The target is a bacterial protein containing a DUF2442 domain, a domain of unknown function. The sequence used here may be only one domain of that protein.

Target sequence: MMLPRINGVRHLHDYVLHLIFANGEEADLDLAGRVRGRGGVFKPLEDIAFFAQVAVDPEAHTLVWPNGVDLDPDGLYSEATGTPLPIPTV

The binder is a 65-residue minibinder.

Starting sequence: MNIEGKTLEEYIRIFKELGFKVLKRVTGVYFKKSKPEFSFRVALDSPEAAKKAEIYLKMYLKSLQ

The target's site includes a strand running from G68 to L71, the nearby acidic residues D57 and E59, and both ends of the chain. The binder faces it with its strands, their adjoining loops and its second helix. All structures and binding outcomes here are computed, not measured.

Each variant is built on the best design so far, the incumbent, and compared with it. Residues belong to the binder unless marked as the target's.

## Variant 1: K32F/E48D

The predicted effect of K32F/E48D on binding is neutral. On the second strand, K32 gives up a hydrogen bond to the backbone of target E59, and the phenylalanine rests against target R5 instead. In the second helix, D48 touches target V90 as E48 does. The starting design remains the incumbent.

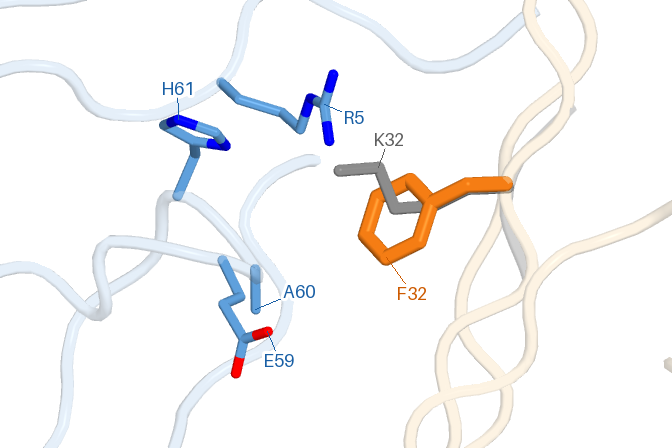
K32F near target R5, E59, A60 and H61, with the old side chain gray, the new one orange and target residues blue. These views use one predicted model apiece and draw its polar contacts as dashes; the text counts only contacts that most of the models share.

## Variant 2: S39G/K52R

With S39G/K52R, the binder is predicted to bind more readily. S39, on the third strand, only grazes the target, whereas G39 and nearby E37 both form backbone hydrogen bonds with target M1. Removing the side chain may let the backbones approach. In the helix, R52 keeps the contact with target I87 and adds a hydrogen bond to the backbone of target P88. Either substitution could be responsible, and this variant becomes the incumbent.

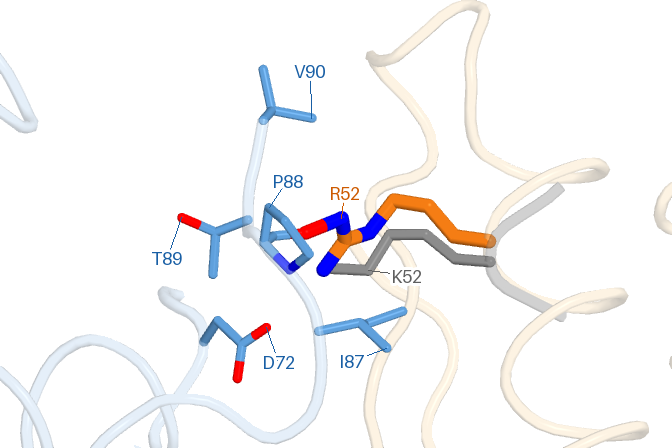
K52R with target I87, P88, T89 and V90.

## Variant 3: L23F/F40L

The L23F/F40L pair compromises predicted affinity. On the first strand, F23 lies against target E59 and A60 just as leucine does, and position 40 makes little contact either way. However, T27 and Y30 lose hydrogen bonds to the target's D70–L71 segment, suggesting an indirect disturbance.

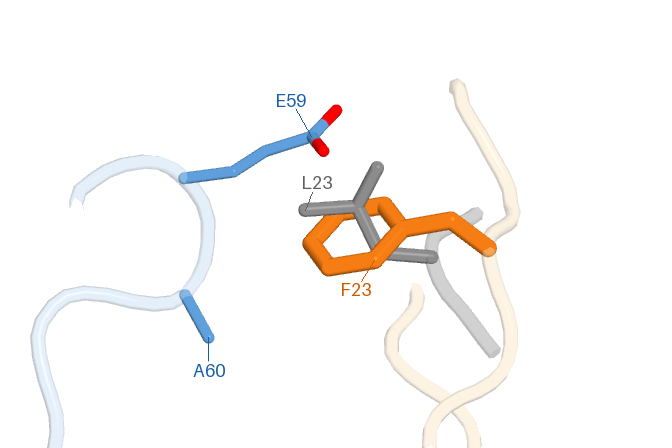
L23F beside target E59 and A60.

## Variant 4: E37Y/R52L

The modelled grip of the E37Y/R52L variant loosens. Y37 preserves the loop's contacts with target M1 and M2. L52 only brushes target I87, and its side chain cannot hydrogen-bond to the backbone of target P88. The missing arginine is the likelier cause, though it is not isolated.

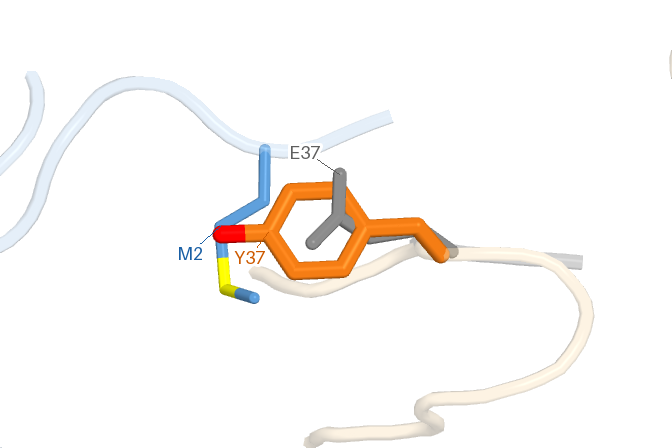
E37Y beside target M2.

## Variant 5: R25N/E37L

The predicted effect of R25N/E37L is a large reduction in binding. R25, in a loop, forms salt bridges with target D57 and E59, which the short, neutral asparagine cannot replace. T27 and Y30 also lose hydrogen bonds. L37 retains the glutamate's contacts, so suspicion falls mainly on position 25.

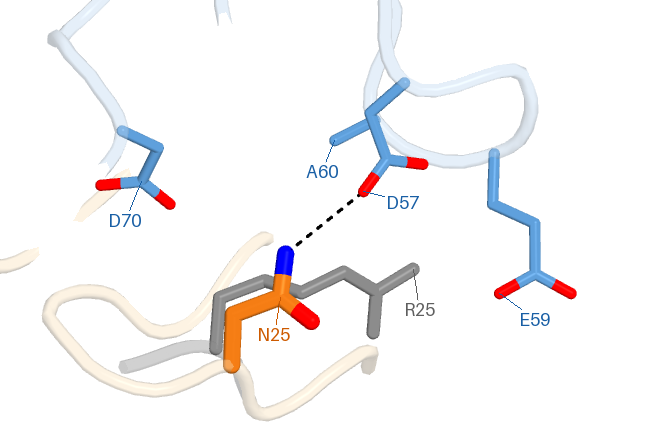
R25N among target D57, E59, A60 and D70.

## Variant 6: Y30L/G39W

Carrying Y30L/G39W, the binder is expected to bind less readily. From the second strand, Y30 spans target A60, T62, D70 and P73 and hydrogen-bonds to target D70 and L71. Leucine, smaller and without a hydroxyl, keeps only target A60. W39 leans on target M2 and R5, but the backbone bonds to target M1 disappear. Both losses plausibly matter.

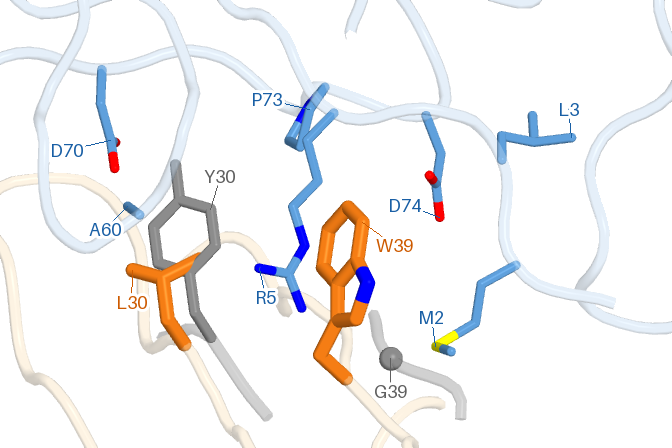
Y30L and G39W with target M2, R5, A60, D70 and P73.

## Variant 7: R25Y

The R25Y substitution lowers predicted affinity. Tyrosine hydrogen-bonds to target D57 and lies against target A60, V64 and D70, but the arginine's salt bridges are gone, as are the backbone bonds to target M1. This isolated change suggests that broader packing is a poor substitute for positive charge beside these carboxylates.

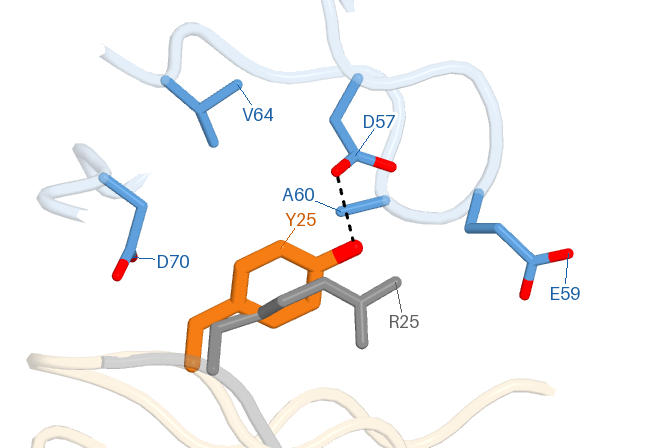
R25Y among target D57, E59, A60, V64 and D70.

## Variant 8: F38M/R41V

The computed grip of F38M/R41V neither tightens nor loosens. Both positions lie on the third strand, where M38 has less contact with target M1 than phenylalanine does. Valine at 41 surrenders the arginine's salt bridge and hydrogen bond to target D70, touching target D72 and P73 instead. That salt bridge appears dispensable, but the incumbent stays.

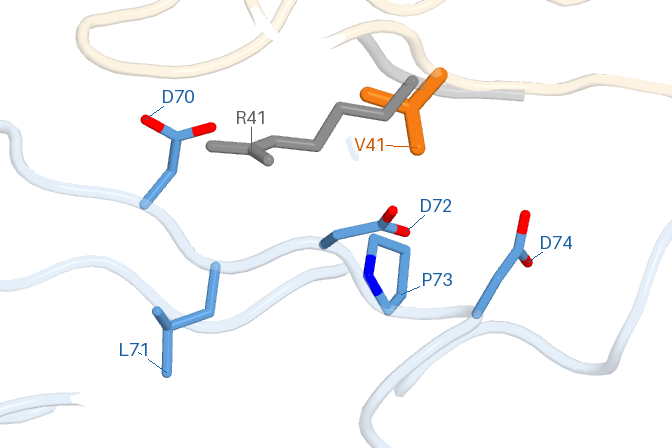
R41V near target D70, L71, D72 and P73.

## Variant 9: F40K/R41Y

The effect of F40K/R41Y on predicted binding is a steep decline. No reliable bound arrangement emerges, so there are no new contacts to interpret. F40 scarcely meets the target and may support the binder's own fold, which a lysine could upset. A rigid ring at 41 might also fit poorly.

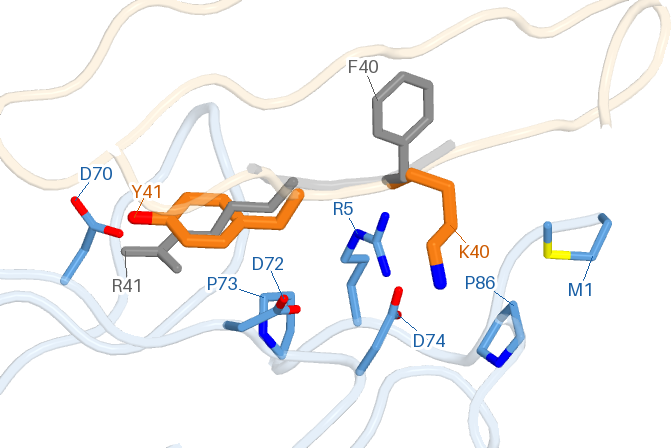
R41Y and F40K, laid onto the earlier design's pose, near target R5, D70, D72 and D74.

## Variant 10: L23F/G28N

With L23F/G28N, the binder is predicted to bind far less readily. F23 again keeps the leucine's contacts. G28, on the second strand, only skims target D70, while asparagine hydrogen-bonds to it. Yet R41 loses its salt bridge there, and E37 its backbone bond to target M1. A new hydrogen bond is no guarantee of a better interface.

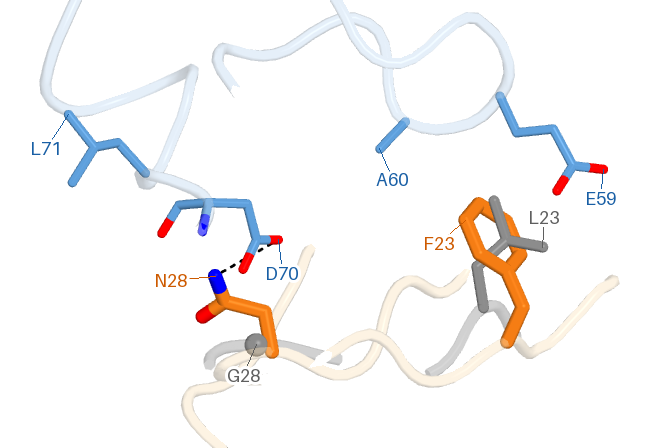
L23F and G28N with target E59, A60, D70 and L71.

## Variant 11: G28N/E37L

The G28N/E37L pair sharply compromises predicted affinity. N28 again hydrogen-bonds to target D70, but the binder shifts on the target, and L37 lacks the backbone bond to target M1. Both G28N variants fare badly, suggesting little room for a side chain here, although neither tests it alone.

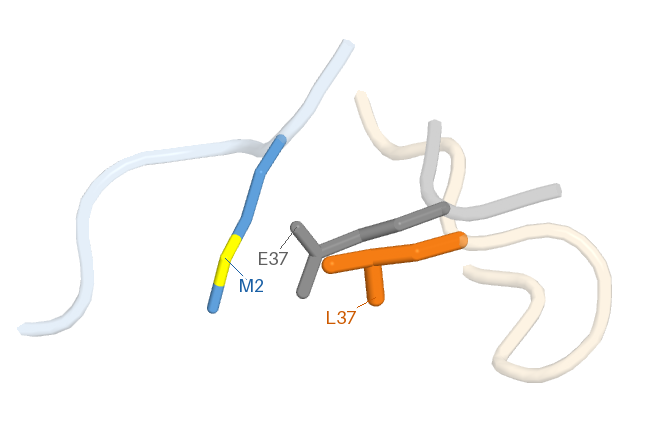
E37L beside target M2.

## Variant 12: G39N/R41W

The modelled grip of G39N/R41W loosens greatly. N39 makes new contacts with target M2, R5 and A60 but loses the backbone bond to target M1. W41 covers target L71, D72 and P73 without the arginine's bonds to target D70. Since valine is tolerated at 41, added bulk at either position seems a better explanation than lost charge.

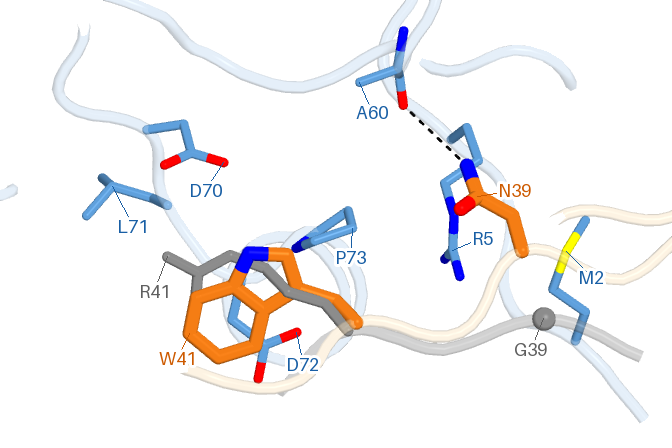
R41W and G39N with target M2, R5, A60, D70 and D72.

## Variant 13: V26A/E37D

The predicted effect of V26A/E37D is weaker binding. In the loop, A26 still touches target G68, but neighboring T27 loses its contact with target F42 and a backbone bond to target D70. The shorter D37 no longer reaches target M2. Valine may help position its loop, though either shortening could contribute.

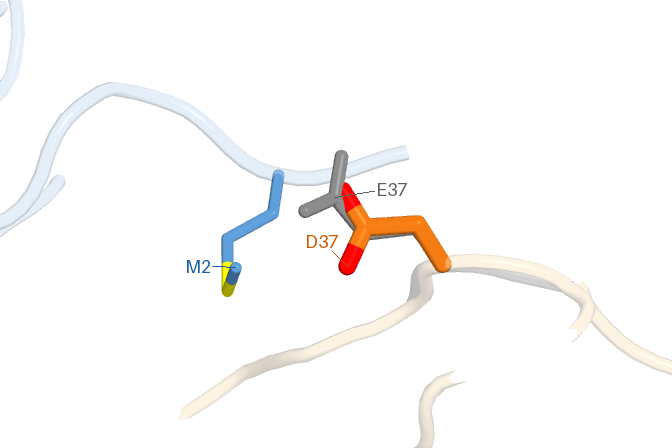
E37D beside target M2.

## Variant 14: L23A/R25I

Bearing L23A/R25I, the binder is expected to bind much less readily, and no trustworthy placement emerges. Alanine removes most of the side chain that meets target E59 and A60, and isoleucine cannot form salt bridges. The result fits the earlier replacements of R25.

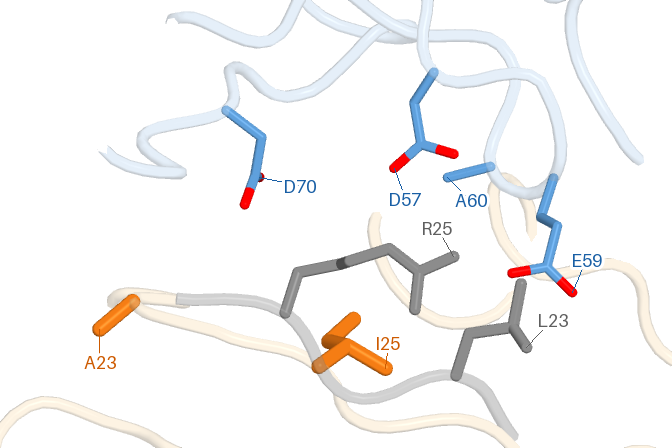
R25I and L23A, laid onto the earlier design's pose, near target D57, E59, A60 and D70.

## Variant 15: M59V

The M59V substitution leaves predicted affinity about the same. In the second helix, valine keeps the contact with target I87 and trades target P86 for target M1. A smaller hydrophobic side chain seems adequate here, but it does not displace the incumbent.

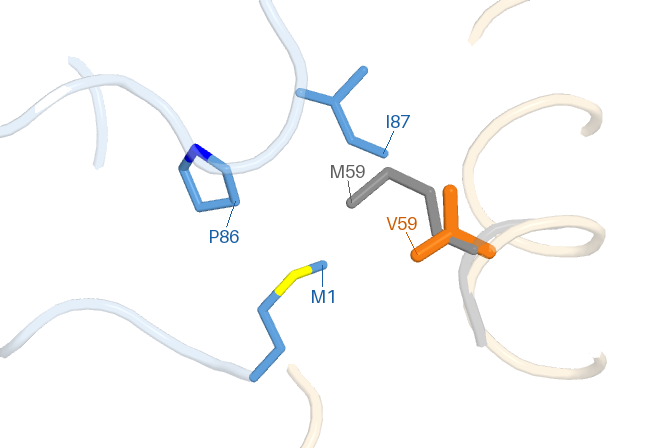
M59V with target M1, P86 and I87.

## Variant 16: R41G/D45N

The computed grip of R41G/D45N tightens. G41 abandons the arginine's bonds to target D70, and N45, in a loop, loses the aspartate's salt bridge with target R38. Elsewhere, K21 pairs with target E59, R25 meets target D70 and V26 meets target V41. Similar gains occur in less successful variants, so the contacts do not readily explain the improvement. Both substitutions enter the incumbent.

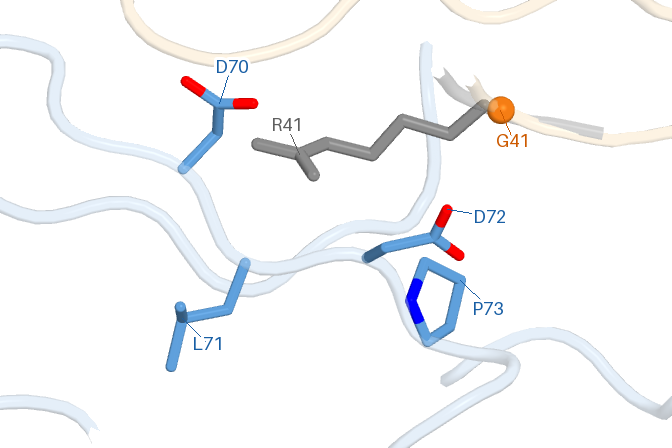
R41G near target D70, L71, D72 and P73.

## Variant 17: Y56L/S63R

The effect of Y56L/S63R on predicted binding is a reduction. In the second helix, Y56 rests on target P86 and I87, whereas leucine makes no lasting contact. R52 and I55 also lose touch with target I87. Neither residue at 63 engages the target steadily, so the lost ring is the more likely cause.

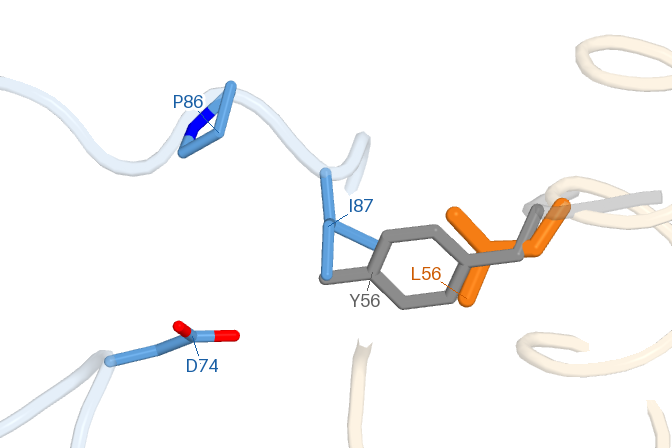
Y56L with target D74, P86 and I87.

## Variant 18: K32F

With K32F alone, the binder is predicted to bind more readily. The lysine's hydrogen bond to the backbone of target E59 gives way to packing on target M2, whose nonpolar side chain suits an aromatic ring. In variant 1, alongside E48D and on a different background, the ring meets target R5 with no net gain, so its benefit appears to depend on context. This variant becomes the incumbent.

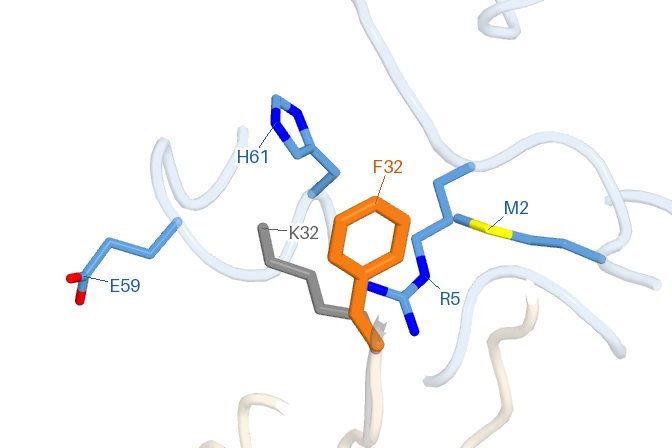
K32F with target M2, R5, E59 and H61.

## Variant 19: V26A/Y56L

The V26A/Y56L pair reduces predicted affinity. A26 keeps a backbone bond to target D70 but loses the valine's packing on target V41, G68 and V69. L56 retains target I87 while losing target M1 and P86. Both substitutions shrink hydrophobic contact, and their shares cannot be separated.

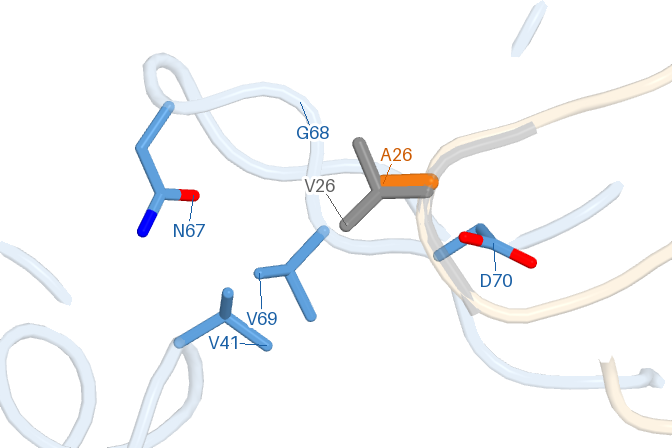
V26A with target V41, G68, V69 and D70.

## What the target wants

The best design is variant 18, carrying K32F/S39G/R41G/D45N/K52R. It is predicted to bind far better than the start, with a confidently modelled interface.

Final sequence: MNIEGKTLEEYIRIFKELGFKVLKRVTGVYFFKSKPEFGFGVALNSPEAAKRAEIYLKMYLKSLQ

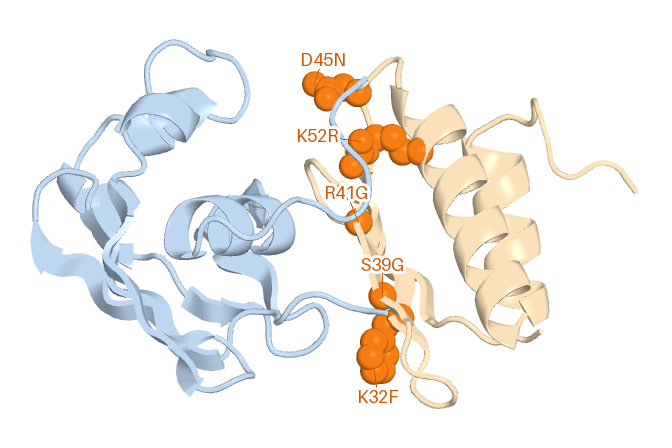
The final complex, with the target pale blue, the binder pale orange and side chains that differ from the start as orange spheres.

At the center, the predictions favor hydrogen bonds to target D70 from the V26–G28 stretch and Y30, with valine at 26 for packing and glycine at 28 for clearance. Beside these, they favor L23 and a positively charged R25 facing target D57 and E59, the latter preference supported by an isolated substitution.

At the target's N-terminus, they favor F32 against target M2, with E37 and G39 bonding backbone to backbone with target M1. Along its C-terminal tail, they favor the long, hydrogen-bonding R52 and a nonpolar surface from I55, Y56 and methionine or valine at 59, gathered around target I87. Position 41 can be small and needs no salt bridge.

The predictions disfavor removing the charge at 25, adding side chains at 28 or 39, placing aromatic rings at 41, replacing F40, and trimming V26, Y30 or Y56. Most of these cautions come from paired substitutions, so they remain inferences about the individual positions.